# Mutating a nanobody against a Bacillaceae Ala-tRNA(Pro) hydrolase

The surface that the nanobody covered on its target, an Ala-tRNA(Pro) hydrolase from Bacillaceae, was built mostly from loops, with contributions from strands and helices. It mixed aromatic and aliphatic side chains with polar and charged ones.

Target sequence: MKVEQEQTVYDILDQLNISYTRYEHVPVFTVEEIRNLDTFIPGEHCKNLFLRNRKGDQHFLVIVSEARYVDLKRLSQLIDSTSLSLASSDRLNKHLNVNPGAVGPLGLINDMNKHVHVVLDSDLLDKDTINFHPNVNTATINLSVRDFRRLLVWTNNPTSYVKF

Starting nanobody: QVQLQESGGGLVQPGGSLRLSCAASGFTSSILAMSWVRQAPGEGREWVSSIIIGDGRTYYDDSVKGRFTIARDNVKNTLYLLMDSLKSDDTAVYYCTTVYWDARYADYHKVWGQGTQVTVSS

Folding the sequences together gives this model.
Amino acid sequence: MKVEQEQTVYDILDQLNISYTRYEHVPVFTVEEIRNLDTFIPGEHCKNLFLRNRKGDQHFLVIVSEARYVDLKRLSQLIDSTSLSLASSDRLNKHLNVNPGAVGPLGLINDMNKHVHVVLDSDLLDKDTINFHPNVNTATINLSVRDFRRLLVWTNNPTSYVKF
Amino acid sequence: QVQLQESGGGLVQPGGSLRLSCAASGFTSSILAMSWVRQAPGEGREWVSSIIIGDGRTYYDDSVKGRFTIARDNVKNTLYLLMDSLKSDDTAVYYCTTVYWDARYADYHKVWGQGTQVTVSS
Repeated sequence: MKVEQEQTVYDILDQLNISYTRYEHVPVFTVEEIRNLDTFIPGEHCKNLFLRNRKGDQHFLVIVSEARYVDLKRLSQLIDSTSLSLASSDRLNKHLNVNPGAVGPLGLINDMNKHVHVVLDSDLLDKDTINFHPNVNTATINLSVRDFRRLLVWTNNPTSYVKF
Repeated sequence: QVQLQESGGGLVQPGGSLRLSCAASGFTSSILAMSWVRQAPGEGREWVSSIIIGDGRTYYDDSVKGRFTIARDNVKNTLYLLMDSLKSDDTAVYYCTTVYWDARYADYHKVWGQGTQVTVSS
């Protein structure tokens, strides 16, 4: 993805008066890779999973603590969905306009139809700051959980809070 | 699980060229990215280059940009690193890595190869 997509994230955060710290790094694809960077990035790291139901007409952005074990069968029951599986890169690009490896809630700014259902680990709400990719996997931004919640209100996607 | 085996290393003079290969075995339907990482004697591991499988976007460390080219043969699941204008400080063990979706854990898993030695000496 191009610099324009990352810049759109910062333009939105500035519009919302959200403070953030930007960390530039080599491309990362897993939370473990973020933890192994030479640059320490403080705050909560998350797994961001883009899933679909069996029919493929519903999509979910699941945001969980890095240490959380996710049982997709149990999760499907908690959110009243048919079986869940990883959505294809084509589906990810269609709904969030991001590549695999850059998945996160900042992609919701591209979901004009509010199609994606956010499934948020309720334990994250007790944290101070949190980290997400700004729609590229060569950077990470740190922001307060309070401001993250303001961002989710602004994007206005359907949201479920789940205790995993 | 995916298993990775590197080949193509060797001894070369400064200014020379090498082509590294990384053969992937073990079926997986959801490879996210493949990368090259190197480790010089007594040093930490240094990321060199990555390719994203979905769109083919490539990334390079500044120290190798313009000299190294990462490429993938989608049919054979083989990753390449074409290394030109080699310098003595490119001497290292070069590892191939792959990140793929592991449905058993609902998470991505990273796999490393065993490495291939590249030595650049005059």

All structures and outcomes described here were computed, and no affinity was measured. Residues were numbered sequentially along each chain, without an antibody numbering scheme.

In the starting model, binder residues L32, A33, I52 and V99 gathered around target F29. The binder's CDR3 also reached target L49, V70, L72 and L86, and formed salt bridges with target K47 and E33. Each mutant was compared with the reference, meaning the best design up to that point.

## Mutant 1: W101Y and Y105F

Both mutations exchanged aromatic residues in CDR3. W101 had rested against target L49 and L86, while Y105 only grazed target Y69 and V70.

The pair was predicted to be strongly deleterious and was dropped. The mutant could not be placed on the target with confidence. A smaller ring at 101 may have covered the leucines poorly, but the effects of the two mutations were not separated.

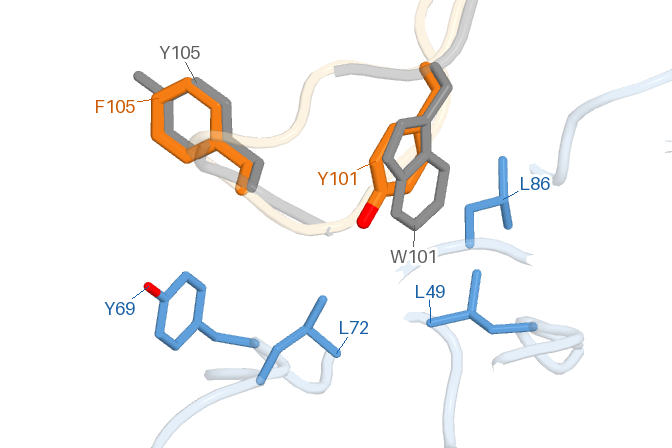
W101Y and Y105F near target L49, Y69, L72 and L86, with old side chains in gray, new ones in orange and target residues in blue. Dashes in these pictures mark polar contacts in a single prediction; the text counts only contacts that most of the models share.

## Mutant 2: R57T and Y100F

In CDR2, R57 had brushed target M1 and N99. Y100, in CDR3, had no persistent contact with the target.

This mutant outperformed the starting design in silico and became the reference. T57 stayed in marginal contact with target N99, F100 found no steady partner, and binder D107 now packed against target K47 in addition to their salt bridge. These small shifts did not clearly explain the gain, and neither mutation could be credited alone.

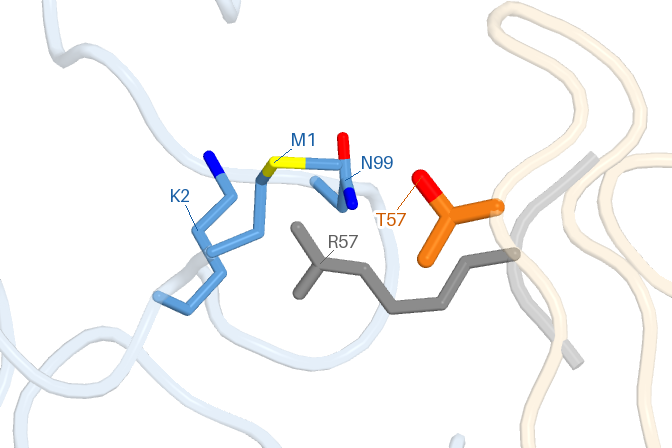
R57T with target M1, K2 and N99.

## Mutant 3: D107W

A large aromatic replaced D107, the CDR3 aspartate that lay against target K47 and paired with its charge.

Predicted affinity was lower, so the aspartate stayed. W107 packed against target K47 and L49, and binder L32 gained contact with target F29, but the salt bridge was gone. The added nonpolar contact apparently did not make up for a negative charge beside the lysine.

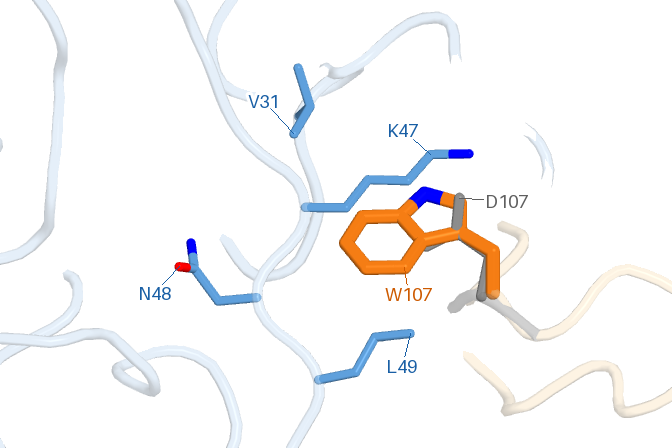
D107W with target V31, K47, N48 and L49.

## Mutant 4: A33R

This mutation put arginine in place of A33, a small CDR1 residue that sat against target F29.

It was computed to be highly unfavorable and was discarded. No reliable bound arrangement emerged. Most likely, a long, charged side chain could not fit where a methyl group had met the aromatic ring.

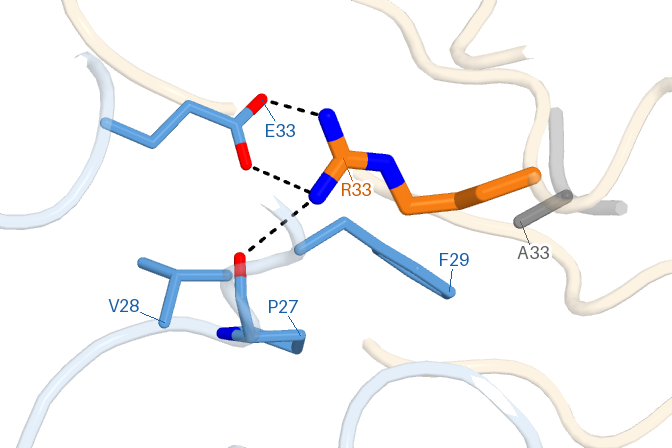
A33R with target P27, V28, F29 and E33.

## Mutant 5: Y108E

Y108 of CDR3, which leaned on target L86, was changed to glutamate.

The mutation was predicted to impair binding, and the reference stood. E108 lost the leucine contact and only skimmed target F29 and T30. A carboxylate was probably a poor substitute for an aromatic ring against a hydrophobic side chain.

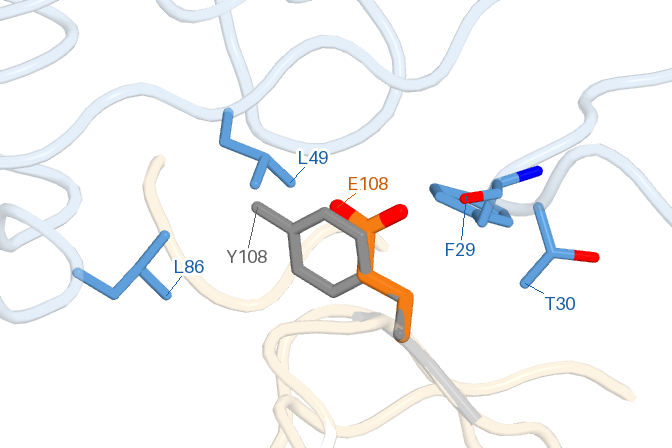
Y108E with target F29, T30, L49 and L86.

## Mutant 6: K110R

Arginine replaced K110 in CDR3, where the lysine had lain along target E33 and formed a salt bridge with it.

The mutant underperformed in silico and was set aside. R110 kept both kinds of contact with target E33, although binder D107 no longer packed against target K47. The bulkier guanidinium group may have shifted the loop, so that preserving the charge was not enough.

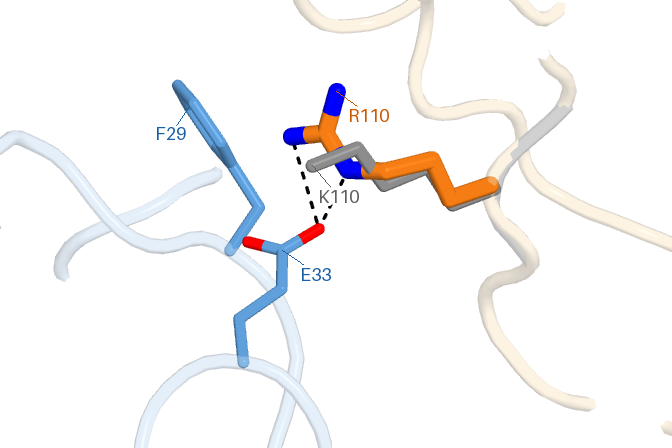
K110R with target F29 and E33.

## Mutant 7: V99L

Near the start of CDR3, V99 had nestled against target F29 and T30. Leucine added a carbon and moved the branch point outward.

Predicted affinity was much lower, and valine was retained. L99 still met target F29 but no longer packed against T30, and the packing of binder D107 against target K47 also disappeared. This suggested a tight site where shape mattered as well as hydrophobicity.

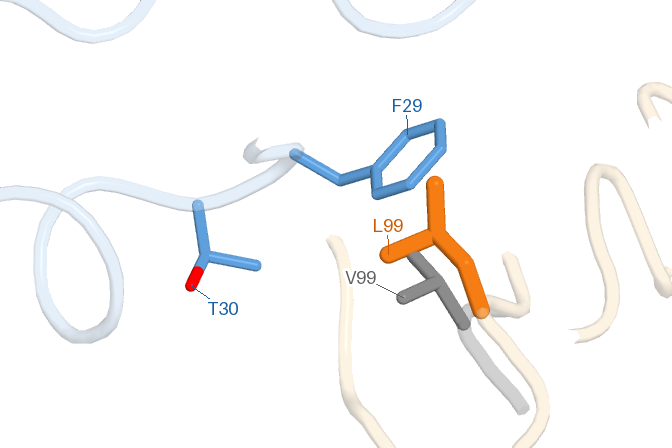
V99L with target F29 and T30.

## Mutant 8: G54S

Serine replaced G54, a CDR2 residue that had made only glancing contact with target S89.

The mutation was predicted to be beneficial and was carried forward. S54 lightly touched target S89 and P100, which hardly accounted for the gain. Serine may have restricted a flexible loop while presenting a hydroxyl near a polar part of the target.

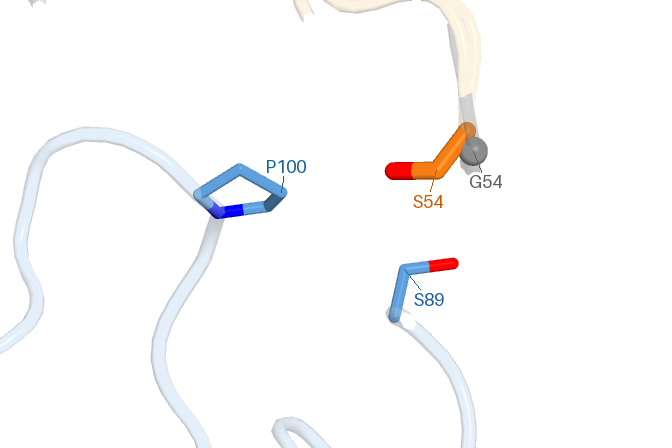
G54S with target S89 and P100.

## Mutant 9: Y108E

Glutamate was placed at CDR3 position 108 again, now in a reference carrying S54. Y108 still rested on target L86.

Here the mutation was predicted to be strongly deleterious, and tyrosine stayed. As before, E108 merely brushed target F29 and T30, and this time binder Y59 also lost a hydrogen bond to target N137. Both backgrounds pointed to a need for nonpolar contact with the leucine, and the lost bond may have added to the penalty.

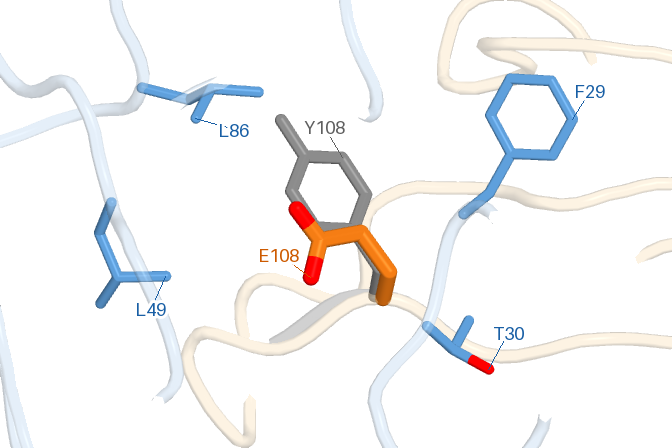
Y108E with target F29, T30, L49 and L86.

## Mutant 10: Y105L

Y105, the CDR3 residue at the fringe of target Y69 and V70, became leucine.

The change was predicted to be neutral and was not adopted. L105 touched the same target residues just as lightly, so the ring and hydroxyl seemed to contribute little. That made W101Y the likelier cause of the loss in mutant 1, without proving it.

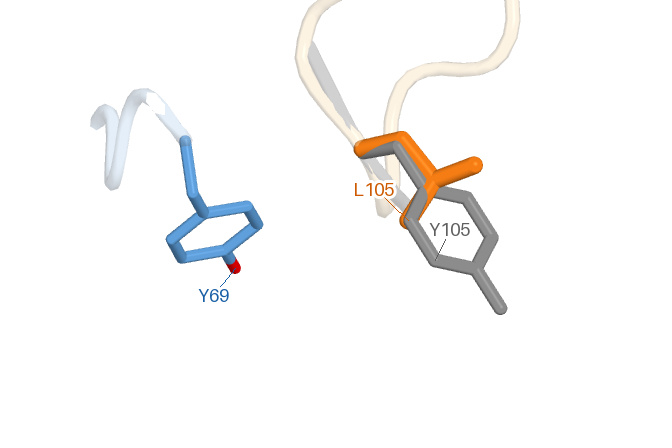
Y105L with target Y69.

## Mutant 11: Y59N

Asparagine replaced Y59 of CDR2, which had packed against target P27 and T138 and hydrogen-bonded to target N137.

The substitution was computed to be unfavorable, leaving the reference unchanged. N59 kept the contact with target P27 but lost the others, and a hydrogen bond gained between binder D55 and target N99 did not compensate. Asparagine was probably too short to span the surface that tyrosine had covered.

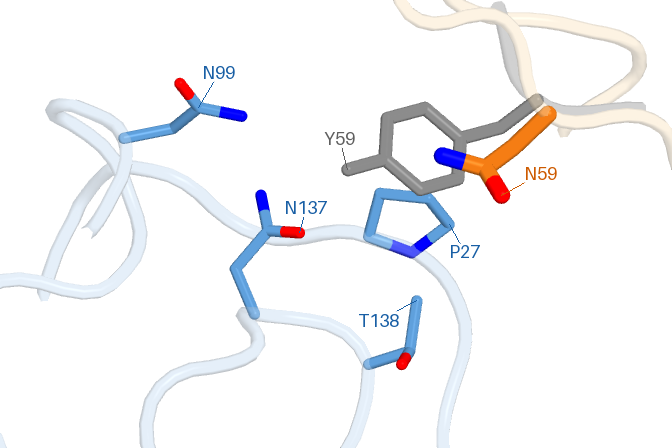
Y59N with target P27, N99, N137 and T138.

## Mutant 12: A106S

This mutation added a hydroxyl to A106, whose methyl group projected from CDR3 against target V70 and L72.

It was predicted to impair binding severely and was rejected. The mutant's placement was too uncertain for its contacts to be read. A plausible cause was the cost of burying a polar group against aliphatic side chains that could not hydrogen-bond to it.

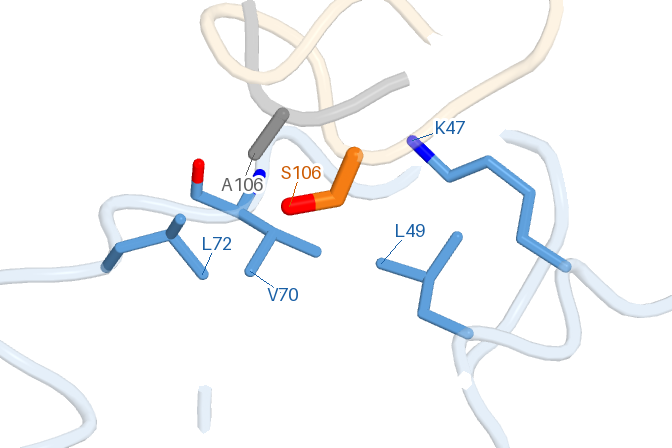
A106S laid onto the earlier design's pose, with target K47, L49, V70 and L72.

## Mutant 13: D55N

In CDR2, D55 was exchanged for its neutral amide. The aspartate had hydrogen-bonded to target N99 in the starting model but only grazed it in the current reference.

Predicted affinity was higher, and this mutant became the reference. N55 formed a hydrogen bond with target N99, and neighboring binder S54 gained one with target S89. An amide can donate as well as accept hydrogen bonds, which may have helped this part of the loop settle against the target.

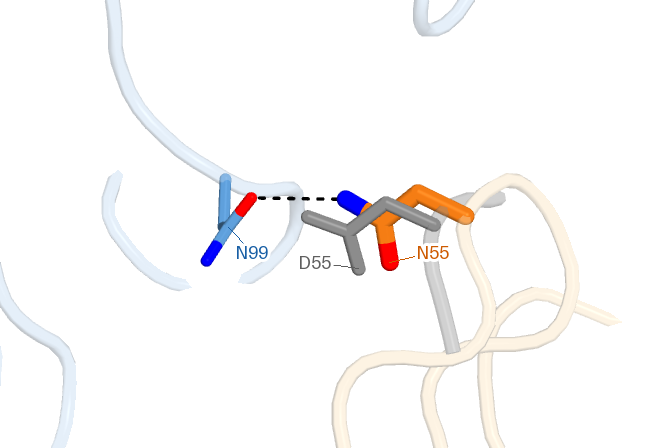
D55N with target N99.

## Mutant 14: S54K

Lysine replaced S54, the CDR2 serine now hydrogen-bonded to target S89.

In silico, the mutant underperformed the reference, and serine was kept. K54 packed against target S89 and formed a salt bridge with target D90, but the hydrogen bond was lost. The new charge pair may not have repaid the cost of ordering and desolvating a long side chain. Together with the glycine comparison, this suggested a preference for a short polar residue.

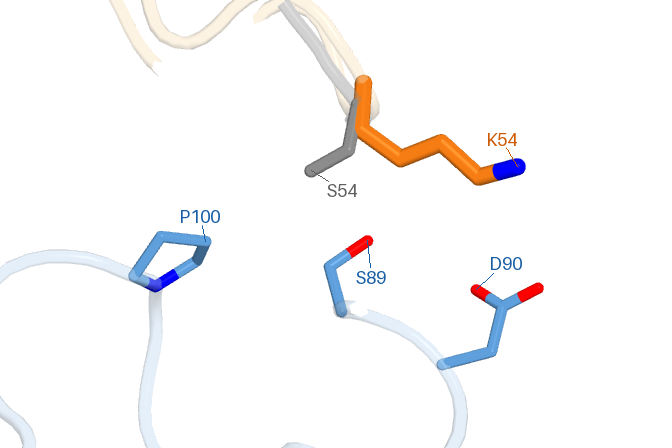
S54K with target S89, D90 and P100.

## Mutant 15: L32V

L32 of CDR1, which lay against target F29 and P100, was shortened to valine.

Predicted affinity was about the same, so leucine remained. V32 kept the contact with target P100 but gave up F29, and binder S50 also lost its packing against that ring. The other binder residues around target F29 may have covered it well enough.

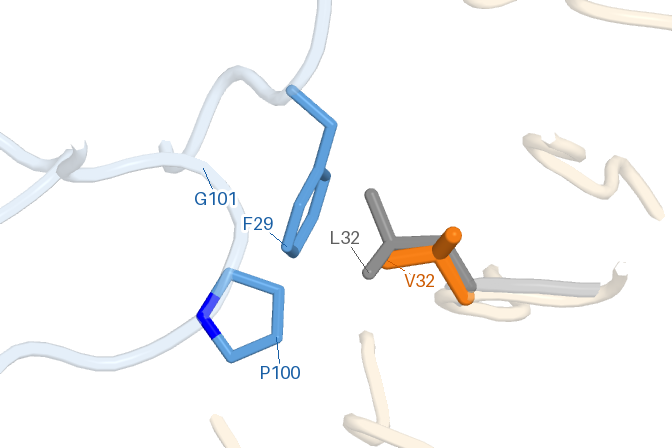
L32V with target F29, P100 and G101.

## Mutant 16: I53V

Valine replaced I53, a CDR2 residue without any lasting contact with the target.

This mutation was predicted to be neutral and was not carried forward. V53 likewise found no steady partner, so trimming a methyl group presumably changed little at the interface.

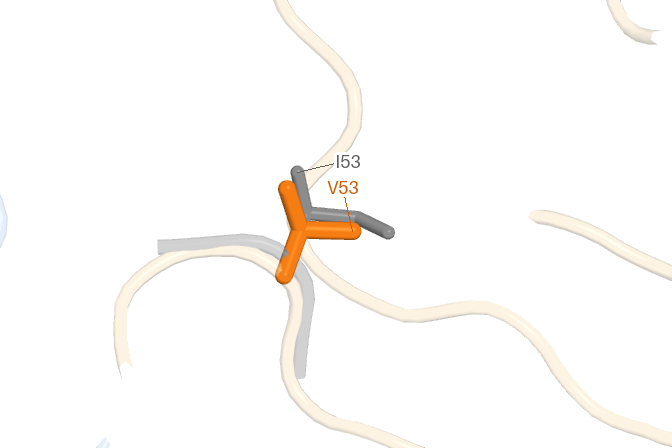
I53V, with no target residue close enough to be drawn.

## The design with G54S, D55N, R57T and Y100F

The best design overall was mutant 13. It far outperformed the starting nanobody in silico, and its interface was predicted with confidence.

Final nanobody: QVQLQESGGGLVQPGGSLRLSCAASGFTSSILAMSWVRQAPGEGREWVSSIIISNGTTYYDDSVKGRFTIARDNVKNTLYLLMDSLKSDDTAVYYCTTVFWDARYADYHKVWGQGTQVTVSS

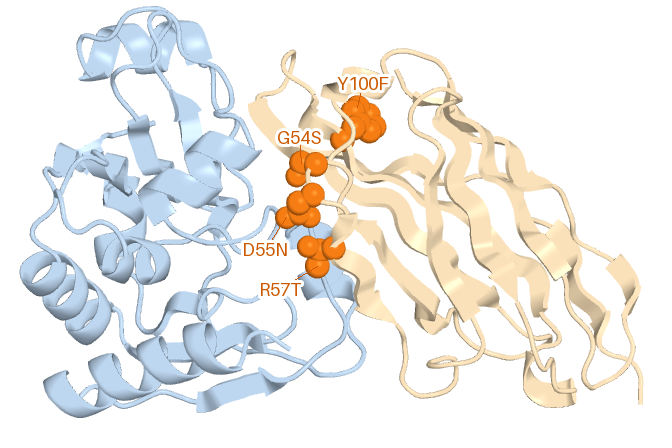
The whole final complex, with the target in pale blue, the binder in pale orange and the side chains that differ from the start as orange spheres.

## What the target favored in a binder

The predictions favored closely fitted nonpolar side chains at two patches. Around target F29, the binder did best with a small A33 and a compact, beta-branched V99. Across target L49, V70, L72 and L86, it did best with a small, nonpolar A106 and an aromatic Y108, and probably with the large ring of W101. Binder W47 and I52 also packed against the target but were never varied.

Around these patches, the models preferred an acidic D107 opposite target K47, lysine at 110 opposite target E33, and the long reach of Y59 toward target N137 and T138. The gains traceable to single mutations came from short, neutral, polar residues in CDR2, with S54 facing target S89 and N55 facing target N99. Binder positions 32, 53 and 105 tolerated the smaller aliphatic residues tried.

The predictions argued against arginine at 33, leucine at 99, polar groups at 106 and 108, a shorter side chain at 59 and loss of the charge at 107. Neither a new salt bridge at 54 nor a conserved one at 110 was enough to maintain predicted affinity.